The target was a cyclic nucleotide-binding domain-containing protein from Actinomycetota, possibly represented here by a single domain. The binder was a 116-residue nanobody (VHH).

Target sequence: MAERSEVERLAGVELFTGLTRKELRVIAGLAKALSFPEGAVVAEEGTPGGRFFLILDGEAKVTVGNRTRRVLRAGDYFGEISLIDGQPRSATIVAATPLRTLALAEWNFRSALLTNPGIARKLLVELCRRLRSAESSVTA

Starting design: QVQLQESGGGLVQAGGSLRLSCVASGRITDSHQFVWFRQAPGKERKFVAAILRRTITYAESVKGRFTISRDNAKNTVHLQMNSLKPEDTAVYYCHSLDYGTYENYWGKGTQVTVSS

Backbone model:
């Protein structure tokens, strides 16, 4: 019941668009539910990447230096870029409200990508889409 | 495995100060986030303050009055509470999340009572 509810929540995430139910179940089985109270630091700029986080409920602030760059909400995620490219986290994430997430530890995230090449391909395509969108915003 | 033990609670008059301590068994490192929560009778547990490395956050209701700090060499986290109000009355809990393993640890709590 809880596992199926997690699969349904994952199915609604834009990044996972097009993944099969089986692929989503693999991700849900590797994920850990983590909750953070308002104000908690969830990820810190300049540190090694450690987790991929999908927000189930609540809001988080993305800050670089002392400036808030954007707010993340349910369905949004963070931490994927550092896990993919191996570079330190580029931003600090602070829970702006009570925050409920599904988190994948680095090894589980990497394992999911290695054992499910379809997942990795879909994630790469989605990240490319985001990169093209970000380039358009900067050049405009 | 980490075990947390809070201390420093007690009875204090409004306007007074208390300093809470949370001692961890085992060595705490930069991968450990520490959070203070509080729970008034019959209420849900509420965030008070968090520290992860250099990043510190506070609940709005305690900003300017409370200060969180850590001493990794002594495996200790502190909460300095100044200008205490009756509404600060609660059991205060220390919580730790190990960023490397996702292991969560909770202390048993220490009572703070602020009389008017």
């Amino acid at each position: 019941m809880a596992e199926r509810s997690e699969v349904e929540r994952l199915a609604g995430v834009e990044l996972f668009t097009g993944l099969t139910r089986k692929e989503l179940r693999v991700i849900a089985g590797l994920a850990k539910a983590l909750s953070f109270p308002e104000g908690a630091v969830v990820a810190e700029e300049g540190t090694p990447g450690g987790r991929f986080f999908l927000i189930l409920d609540g809001e988080a602030k993305v800050t670089v230096g002392n400036r808030t760059r954007r707010v993340l909400r349910a369905g949004d995620y963070f931490g994927e870029i550092s896990l993919i490219d191996g570079q330190p986290r580029s931003a600090t994430i602070v829970a702006a409200t009570p925050l409920r997430t599904l988190a994948l530890a680095e090894w589980n995230f990497r394992s999911a990508l290695l054992t499910n090449p379809g997942i990795a391909r879909k994630l790469l395509v989605e990240l490319c889409r985001r990169l093209r969108s970000a380039e358009s915003s900067v050049t405009a | 495995q980490v075990q947390l033990q809070e201390s420093g609670g007690g009875l204090v008059q409004a306007g007074g100060s208390l300093r809470l301590s949370c001692v961890a068994s085992g060595r705490i490192t930069d991968s450990h986030q520490f959070v203070w929560f509080r729970q008034a009778p019959g209420k849900e547990r509420k965030f008070v303050a968090a520290i992860l490395r250099r990043t510190i956050t506070y609940a709005e209701s305690v900003k300017g009055r409370f200060t969180i700090s850590r001493d990794n060499a002594k495996n200790t986290v502190h909460l300095q509470m100044n200008s205490l109000k009756p509404e600060d009355t609660a059991v205060y809990y220390c919580h730790s999340l190990d960023y490397g393993t996702y292991e969560n640890y909770w202390g048993k709590g220490t009572q703070v009572t602020v009389s008017s």

The target site comprised strands and adjoining loops, spanning Leu34 to Thr47 and including Arg51, Phe53, Arg89, Thr92 and Val94. Residues are numbered sequentially along each chain, not by an antibody scheme. No experimental measurements were used; all structures and binding effects were computational predictions. Each trial was made from, and compared with, the best design so far.

## Trial 1: Q33I+T55Q

Given Q33I+T55Q, the binder was predicted to bind the target worse. The mutations made position 33 in CDR1 hydrophobic and lengthened the polar side chain at position 55 in CDR2. Neither this variant nor the starting design could be placed reliably on the target, so contacts offered no explanation.

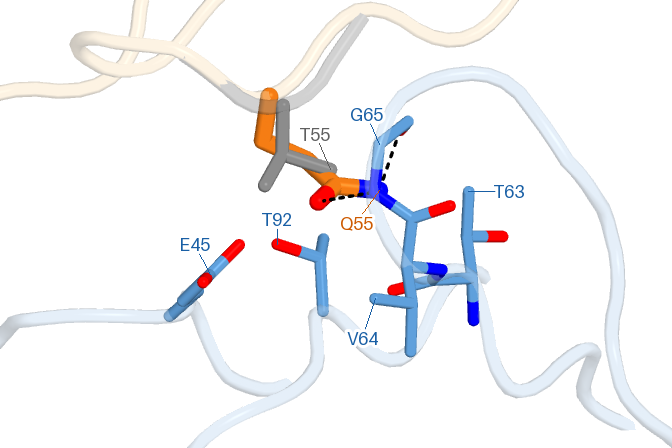
T55Q near target Glu45, Thr63, Val64, Gly65 and Thr92, with the old binder laid onto the new pose (old side chain gray, new one orange, target residues blue). Dashes in these pictures mark polar contacts in a single prediction; a bond that most other predictions lack is treated as absent in the text.

## Trial 2: Q33A

In mutant Q33A, predicted target binding was diminished. Alanine removed the CDR1 glutamine's amide, which can both donate and accept hydrogen bonds. This suggested a useful role for the side chain, although the binding geometry remained uncertain.

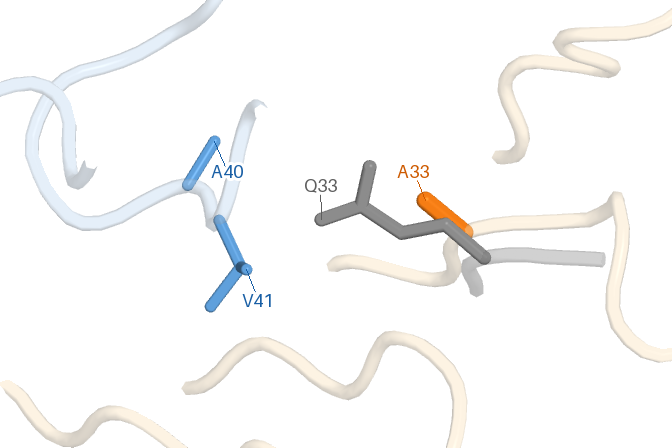
Q33A beside target Ala40 and Val41.

## Trial 3: Q33Y+R53Y

For the Q33Y+R53Y variant, the computed verdict was an impaired binder. Aromatic rings replaced an amide in CDR1 and a positive charge in CDR2. No dependable complex emerged, and the effects of the two mutations could not be separated.

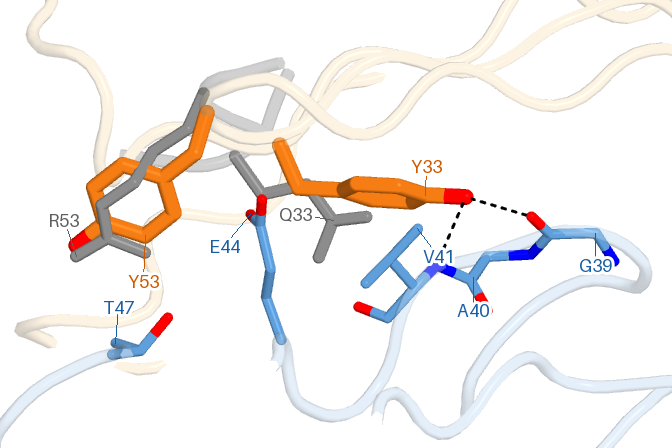
Q33Y+R53Y with target Gly39, Ala40, Val41, Glu44 and Thr47.

## Trial 4: L97V

The L97V mutant looked like a step backward in the predictions. Valine kept this CDR3 position hydrophobic but shortened its reach. Poorer packing was a possible cause, though the binder's placement was too uncertain to show it.

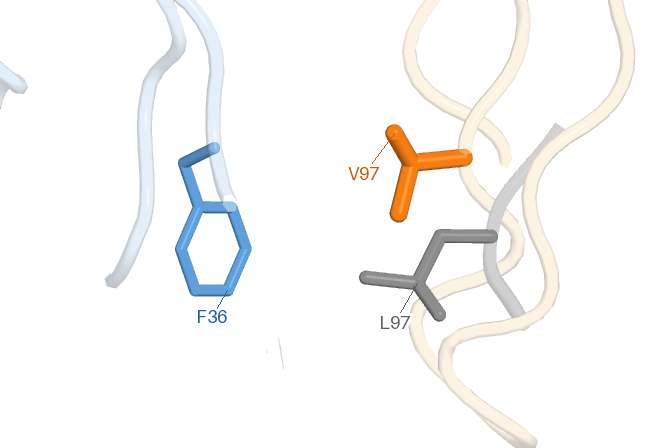
L97V beside target Phe36.

## Trial 5: T101Q

In terms of predicted binding, the T101Q variant was impaired. A small hydroxyl-bearing side chain in CDR3 became a longer, more flexible amide. There were again no trustworthy contacts to interpret, and the starting design remained the best design so far.

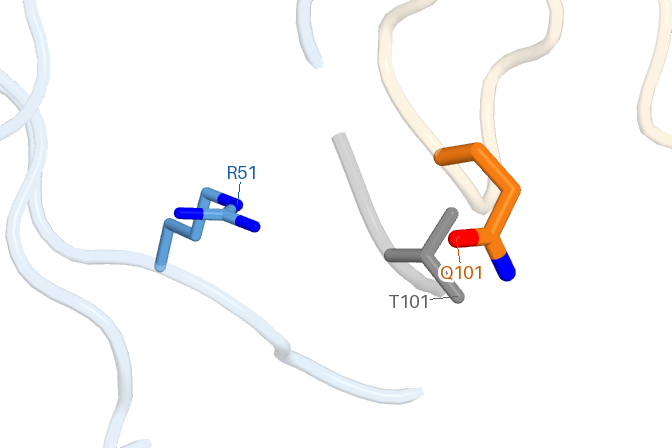
T101Q beside target Arg51.

## Trial 6: H32F+Y99L

With H32F+Y99L, the binder was expected to bind the target better. It now adopted a well-defined pose, in which Leu99 of CDR3 rested against target Val41 and Ala43, small nonpolar residues suited to an aliphatic partner. Phe32 of CDR1 made no consistent contact. Leu99 was therefore the more plausible contributor, but this trial did not isolate it. Both mutations were carried forward.

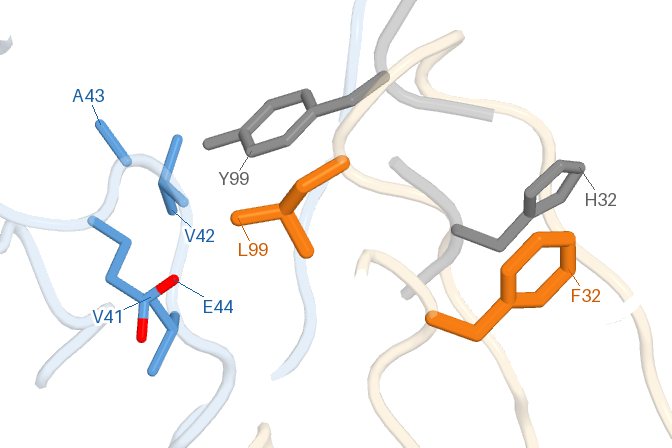
H32F+Y99L with target Val41, Val42, Ala43 and Glu44.

## Trial 7: R53N+Y102M

Mutant R53N+Y102M showed diminished binding in the model. In CDR2, Arg53 had formed a salt bridge with target Glu44, whereas Asn53 made a hydrogen bond to it. In CDR3, Tyr102 had packed against target Leu34, Phe36, Val42, Arg51 and Phe53 and hydrogen-bonded to the Val42 backbone; Met102 only grazed target Ala103.

The binder shifted, its Thr55 gaining contacts with target Val41 and Glu44 while its Leu99 left Val41 and Ala43. Loss of the well-seated tyrosine was a likely, though unproven, cause.

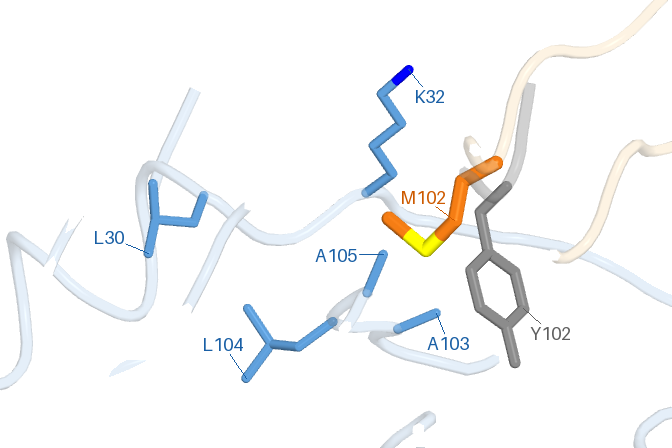
Y102M near target Leu30, Lys32, Ala103, Leu104 and Ala105, with the old binder laid onto the new pose.

## Trial 8: R53P+Y102H

The R53P+Y102H variant was predicted to be a severely impaired binder. The defined pose, with binder Arg53 at target Glu44 and binder Tyr102 in its largely hydrophobic patch, gave way to an uncertain one. Proline restricts the backbone and lacks an amide hydrogen, while histidine is smaller and more polar than tyrosine. Either change could have been responsible.

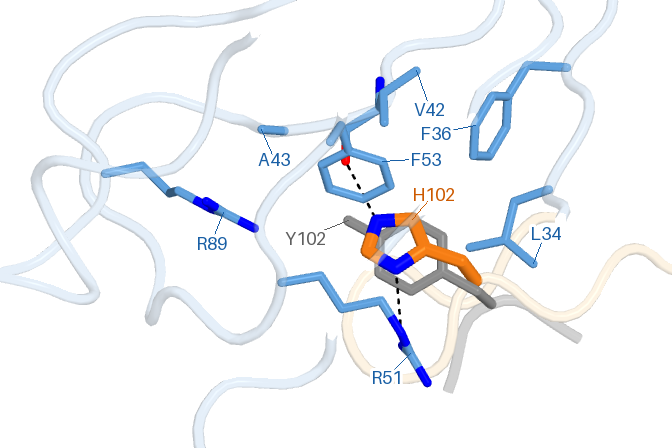
Y102H among target Leu34, Phe36, Val42, Arg51 and Phe53.

## Trial 9: R53E+L99M+Y102F

Computationally, the R53E+L99M+Y102F mutant looked like a large step backward, and it could not be positioned with confidence. Judging from the earlier pose, Glu53 might have repelled target Glu44, Met99 might have fitted target Val41 and Ala43 less well, and Phe102 lacked the hydroxyl needed to bond to the target Val42 backbone. These possibilities could not be distinguished.

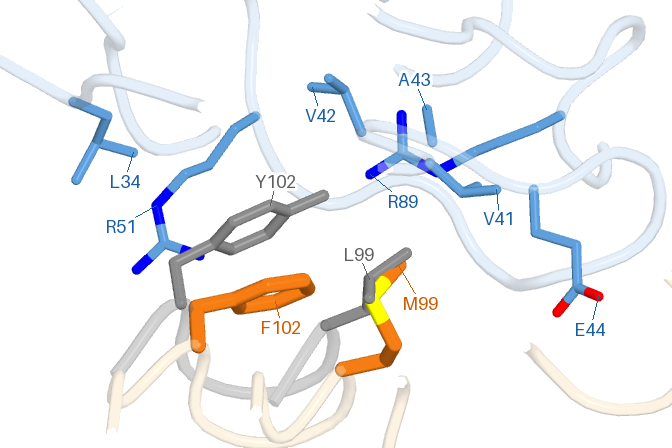
L99M+Y102F near target Leu34, Val41, Val42, Ala43 and Arg51, with the variant laid onto the earlier design's pose.

## Trial 10: Q33F

Predicted binding of the Q33F variant was greatly impaired. Binder Gln33 had lain against target Ala40 and Val41 and hydrogen-bonded to the Val41 backbone; with phenylalanine, no reliable complex was obtained. Isoleucine, alanine and tyrosine here had also appeared in poorer variants, consistent with a need for the amide's hydrogen bond that hydrophobic bulk could not meet.

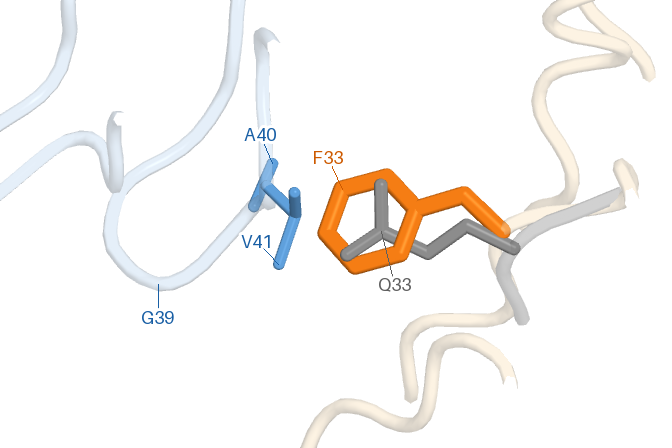
Q33F near target Gly39, Ala40 and Val41, with the variant laid onto the earlier design's pose.

## Trial 11: L52A

Given L52A, the binder was predicted to bind the target better. Leu52 in CDR2 had touched target Val41 and Glu44, whereas Ala52 touched only Val41. The backbones of binder Arg53 and Arg54 now hydrogen-bonded to Glu44, and binder Thr55 gained packing against Val41.

The smaller side chain may have let the loop settle around the carboxylate. This apparently outweighed the loss of Arg53's salt bridge and packing with Glu44, and of binder Leu99's contact with target Ala43. L52A was retained.

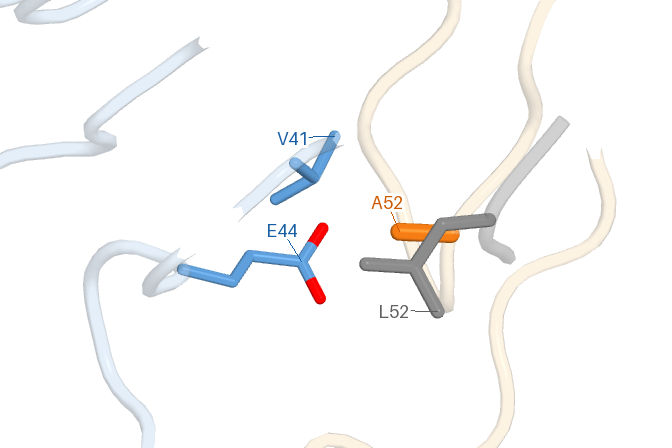
L52A beside target Val41 and Glu44.

## Trial 12: T57R

In mutant T57R, computed binding was essentially preserved. Arg57 in CDR2 kept the threonine's contact with target Val94 but not its hydrogen bond to the target Gly39 backbone. Binder Arg54 gained packing against target Glu44 and Gly46, while binder Ala52 left Val41. The gains and losses seemed to cancel, and the mutation was not adopted from this trial.

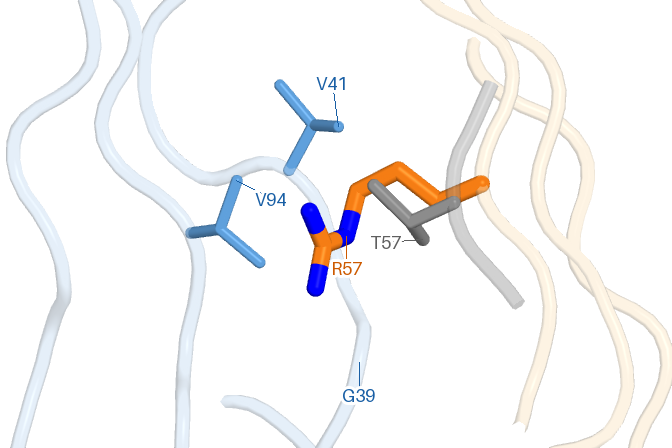
T57R with target Gly39, Val41 and Val94.

## Trial 13: H95Y

For the H95Y variant, the computed verdict was an improved binder. His95, at the base of CDR3, had only brushed target Pro37, whereas Tyr95 packed against it. Aromatic faces pair well with proline rings, which plausibly explained the gain even though binder Thr57 lost its hydrogen bond to target Gly39 and its packing on Val94. H95Y was carried forward.

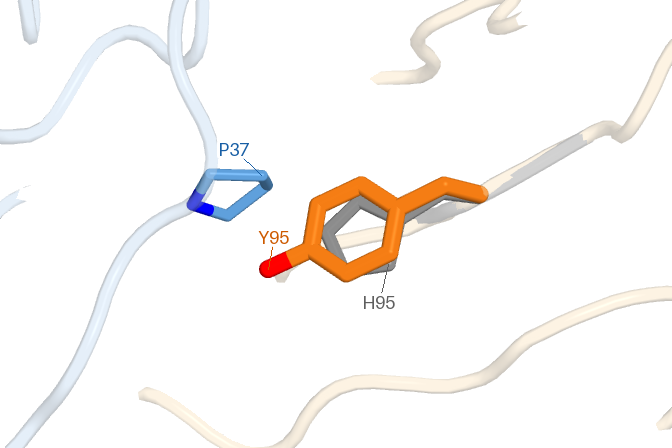
H95Y beside target Pro37.

## Trial 14: F32H

The F32H mutant looked neutral in the predictions. It restored the original CDR1 histidine, and neither residue engaged the target consistently. This supported Y99L as the main source of the gain in trial 6, although the background had since changed. Phe32 stayed in place.

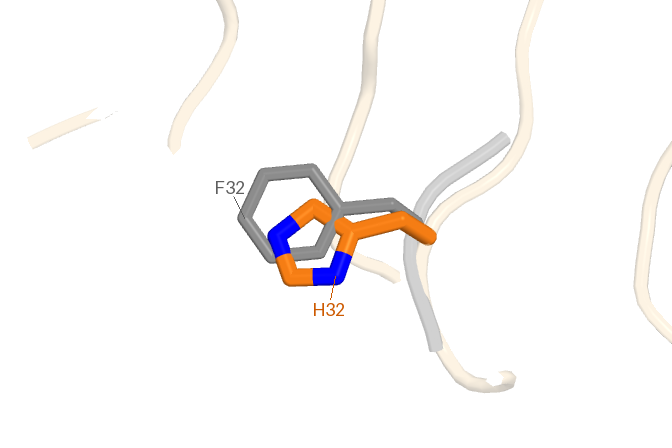
F32H, with no target residue close enough to be drawn.

## Trial 15: Y95R

In terms of modelled binding, the Y95R variant was impaired. Arg95 lost the packing against target Pro37 and found no stable partner, and the return of binder Thr57's hydrogen bond to the target Gly39 backbone did not compensate. Together with the histidine result, this suggested that Pro37 was better served by a broad aromatic ring than by a smaller ring or a flexible, charged chain.

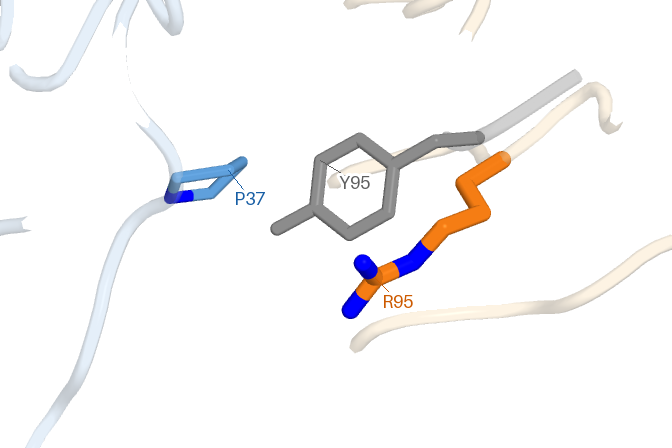
Y95R beside target Pro37.

## Trial 16: R53T+T55A+Y102E

With R53T+T55A+Y102E, the binder was expected to bind the target far worse. Both CDR2 positions kept their backbone hydrogen bonds to target Glu44; Thr53 added a side-chain bond to it, while Ala55 lost one. Glu102 formed salt bridges with target Lys32 and Arg51 and still touched Leu34, but gave up Phe36, Phe53 and Val42, including the backbone hydrogen bond. Binder Leu99 exchanged its packing on target Val41 for a backbone bond to Arg51.

The new charge pairs appeared to be a poor substitute for aromatic packing, although the CDR2 mutations may also have contributed.

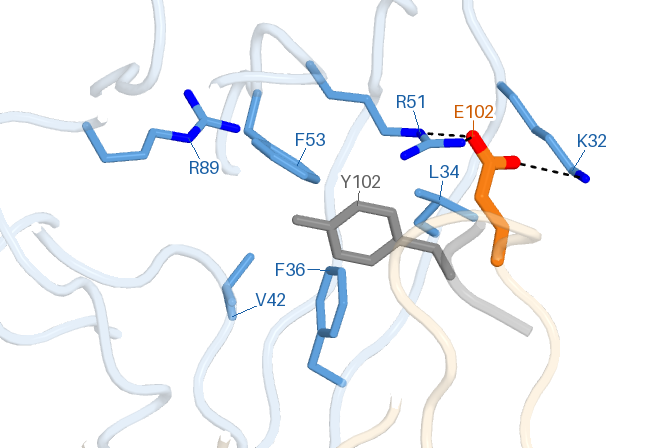
Y102E among target Lys32, Leu34, Phe36, Val42, Arg51 and Phe53.

## Trial 17: R53K+T57R+N104Q

Mutant R53K+T57R+N104Q showed enhanced predicted binding. Asn104 in CDR3 had scarcely reached target Ser35, whereas the longer Gln104 hydrogen-bonded to its backbone and packed against target Phe36. Arg57 turned a marginal contact with target Gly39 into a hydrogen bond to its backbone and also met Val94. Lys53 kept the backbone bond to target Glu44. Elsewhere, binder Trp106 gained contact with target Pro37, while binder Gln33 lost packing on Ala40, and binder Ala52 and Thr55 lost it on Val41.

T57R alone had been neutral, which made N104Q an attractive explanation, but that comparison predated H95Y and no mutation could be credited individually. All three were retained.

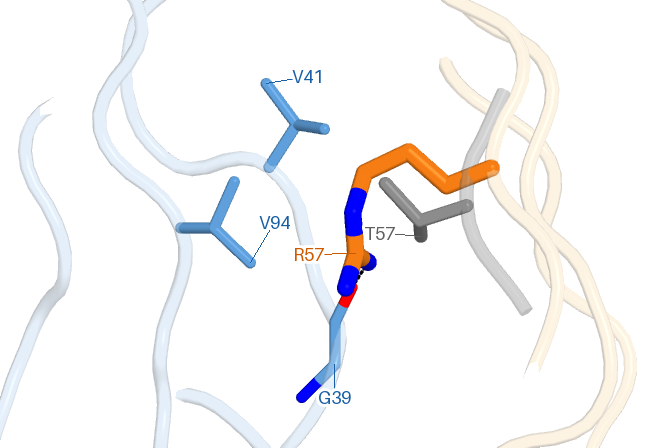
T57R near target Gly39, Val41 and Val94.

## Final design

The best design overall came from trial 17 and carried H32F+L52A+R53K+T57R+H95Y+Y99L+N104Q. It was predicted to bind far better than the starting design, and its interface was modelled with confidence.

Final sequence: QVQLQESGGGLVQAGGSLRLSCVASGRITDSFQFVWFRQAPGKERKFVAAIAKRTIRYAESVKGRFTISRDNAKNTVHLQMNSLKPEDTAVYYCYSLDLGTYEQYWGKGTQVTVSS

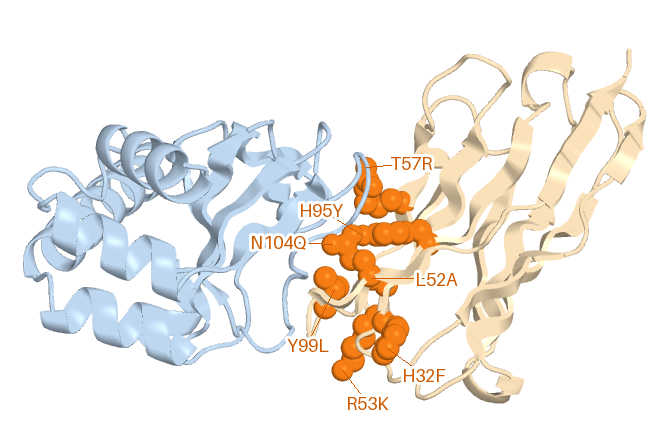
The whole final complex, with the target pale blue, the binder pale orange and the side chains that differ from the start as orange spheres.

## What the predictions favored

The predictions favored a binder that covered the target's nonpolar side chains while hydrogen-bonding to its exposed backbone. In CDR3, Tyr102 did both, sitting among target Leu34, Phe36, Val42, Arg51 and Phe53 and bonding to the Val42 backbone. Leucines suited position 97, against target Phe36, and position 99, against Val41 and Val42. Tyrosine was preferred at position 95, where it joined the binder's framework residues Phe37 and Trp106 around target Pro37.

Long polar side chains supplied further hydrogen bonds, with binder Gln33, Arg57 and Gln104 reaching the backbones of target Val41, Gly39 and Ser35, respectively. The evidence was strongest for Gln33. In CDR2, a small residue was favored at position 52, with target Glu44 held by the backbone of binder residues 53 to 55 and the Thr55 hydroxyl; a salt bridge from position 53 was dispensable. Position 32 accepted histidine or phenylalanine.

The predictions argued against replacing binder Gln33 with nonpolar or aromatic residues, shortening Leu97, or placing arginine at position 95. Every variant lacking Tyr102 also fared worse, even one that gained salt bridges, so keeping this tyrosine was the favored course, although it was never mutated alone.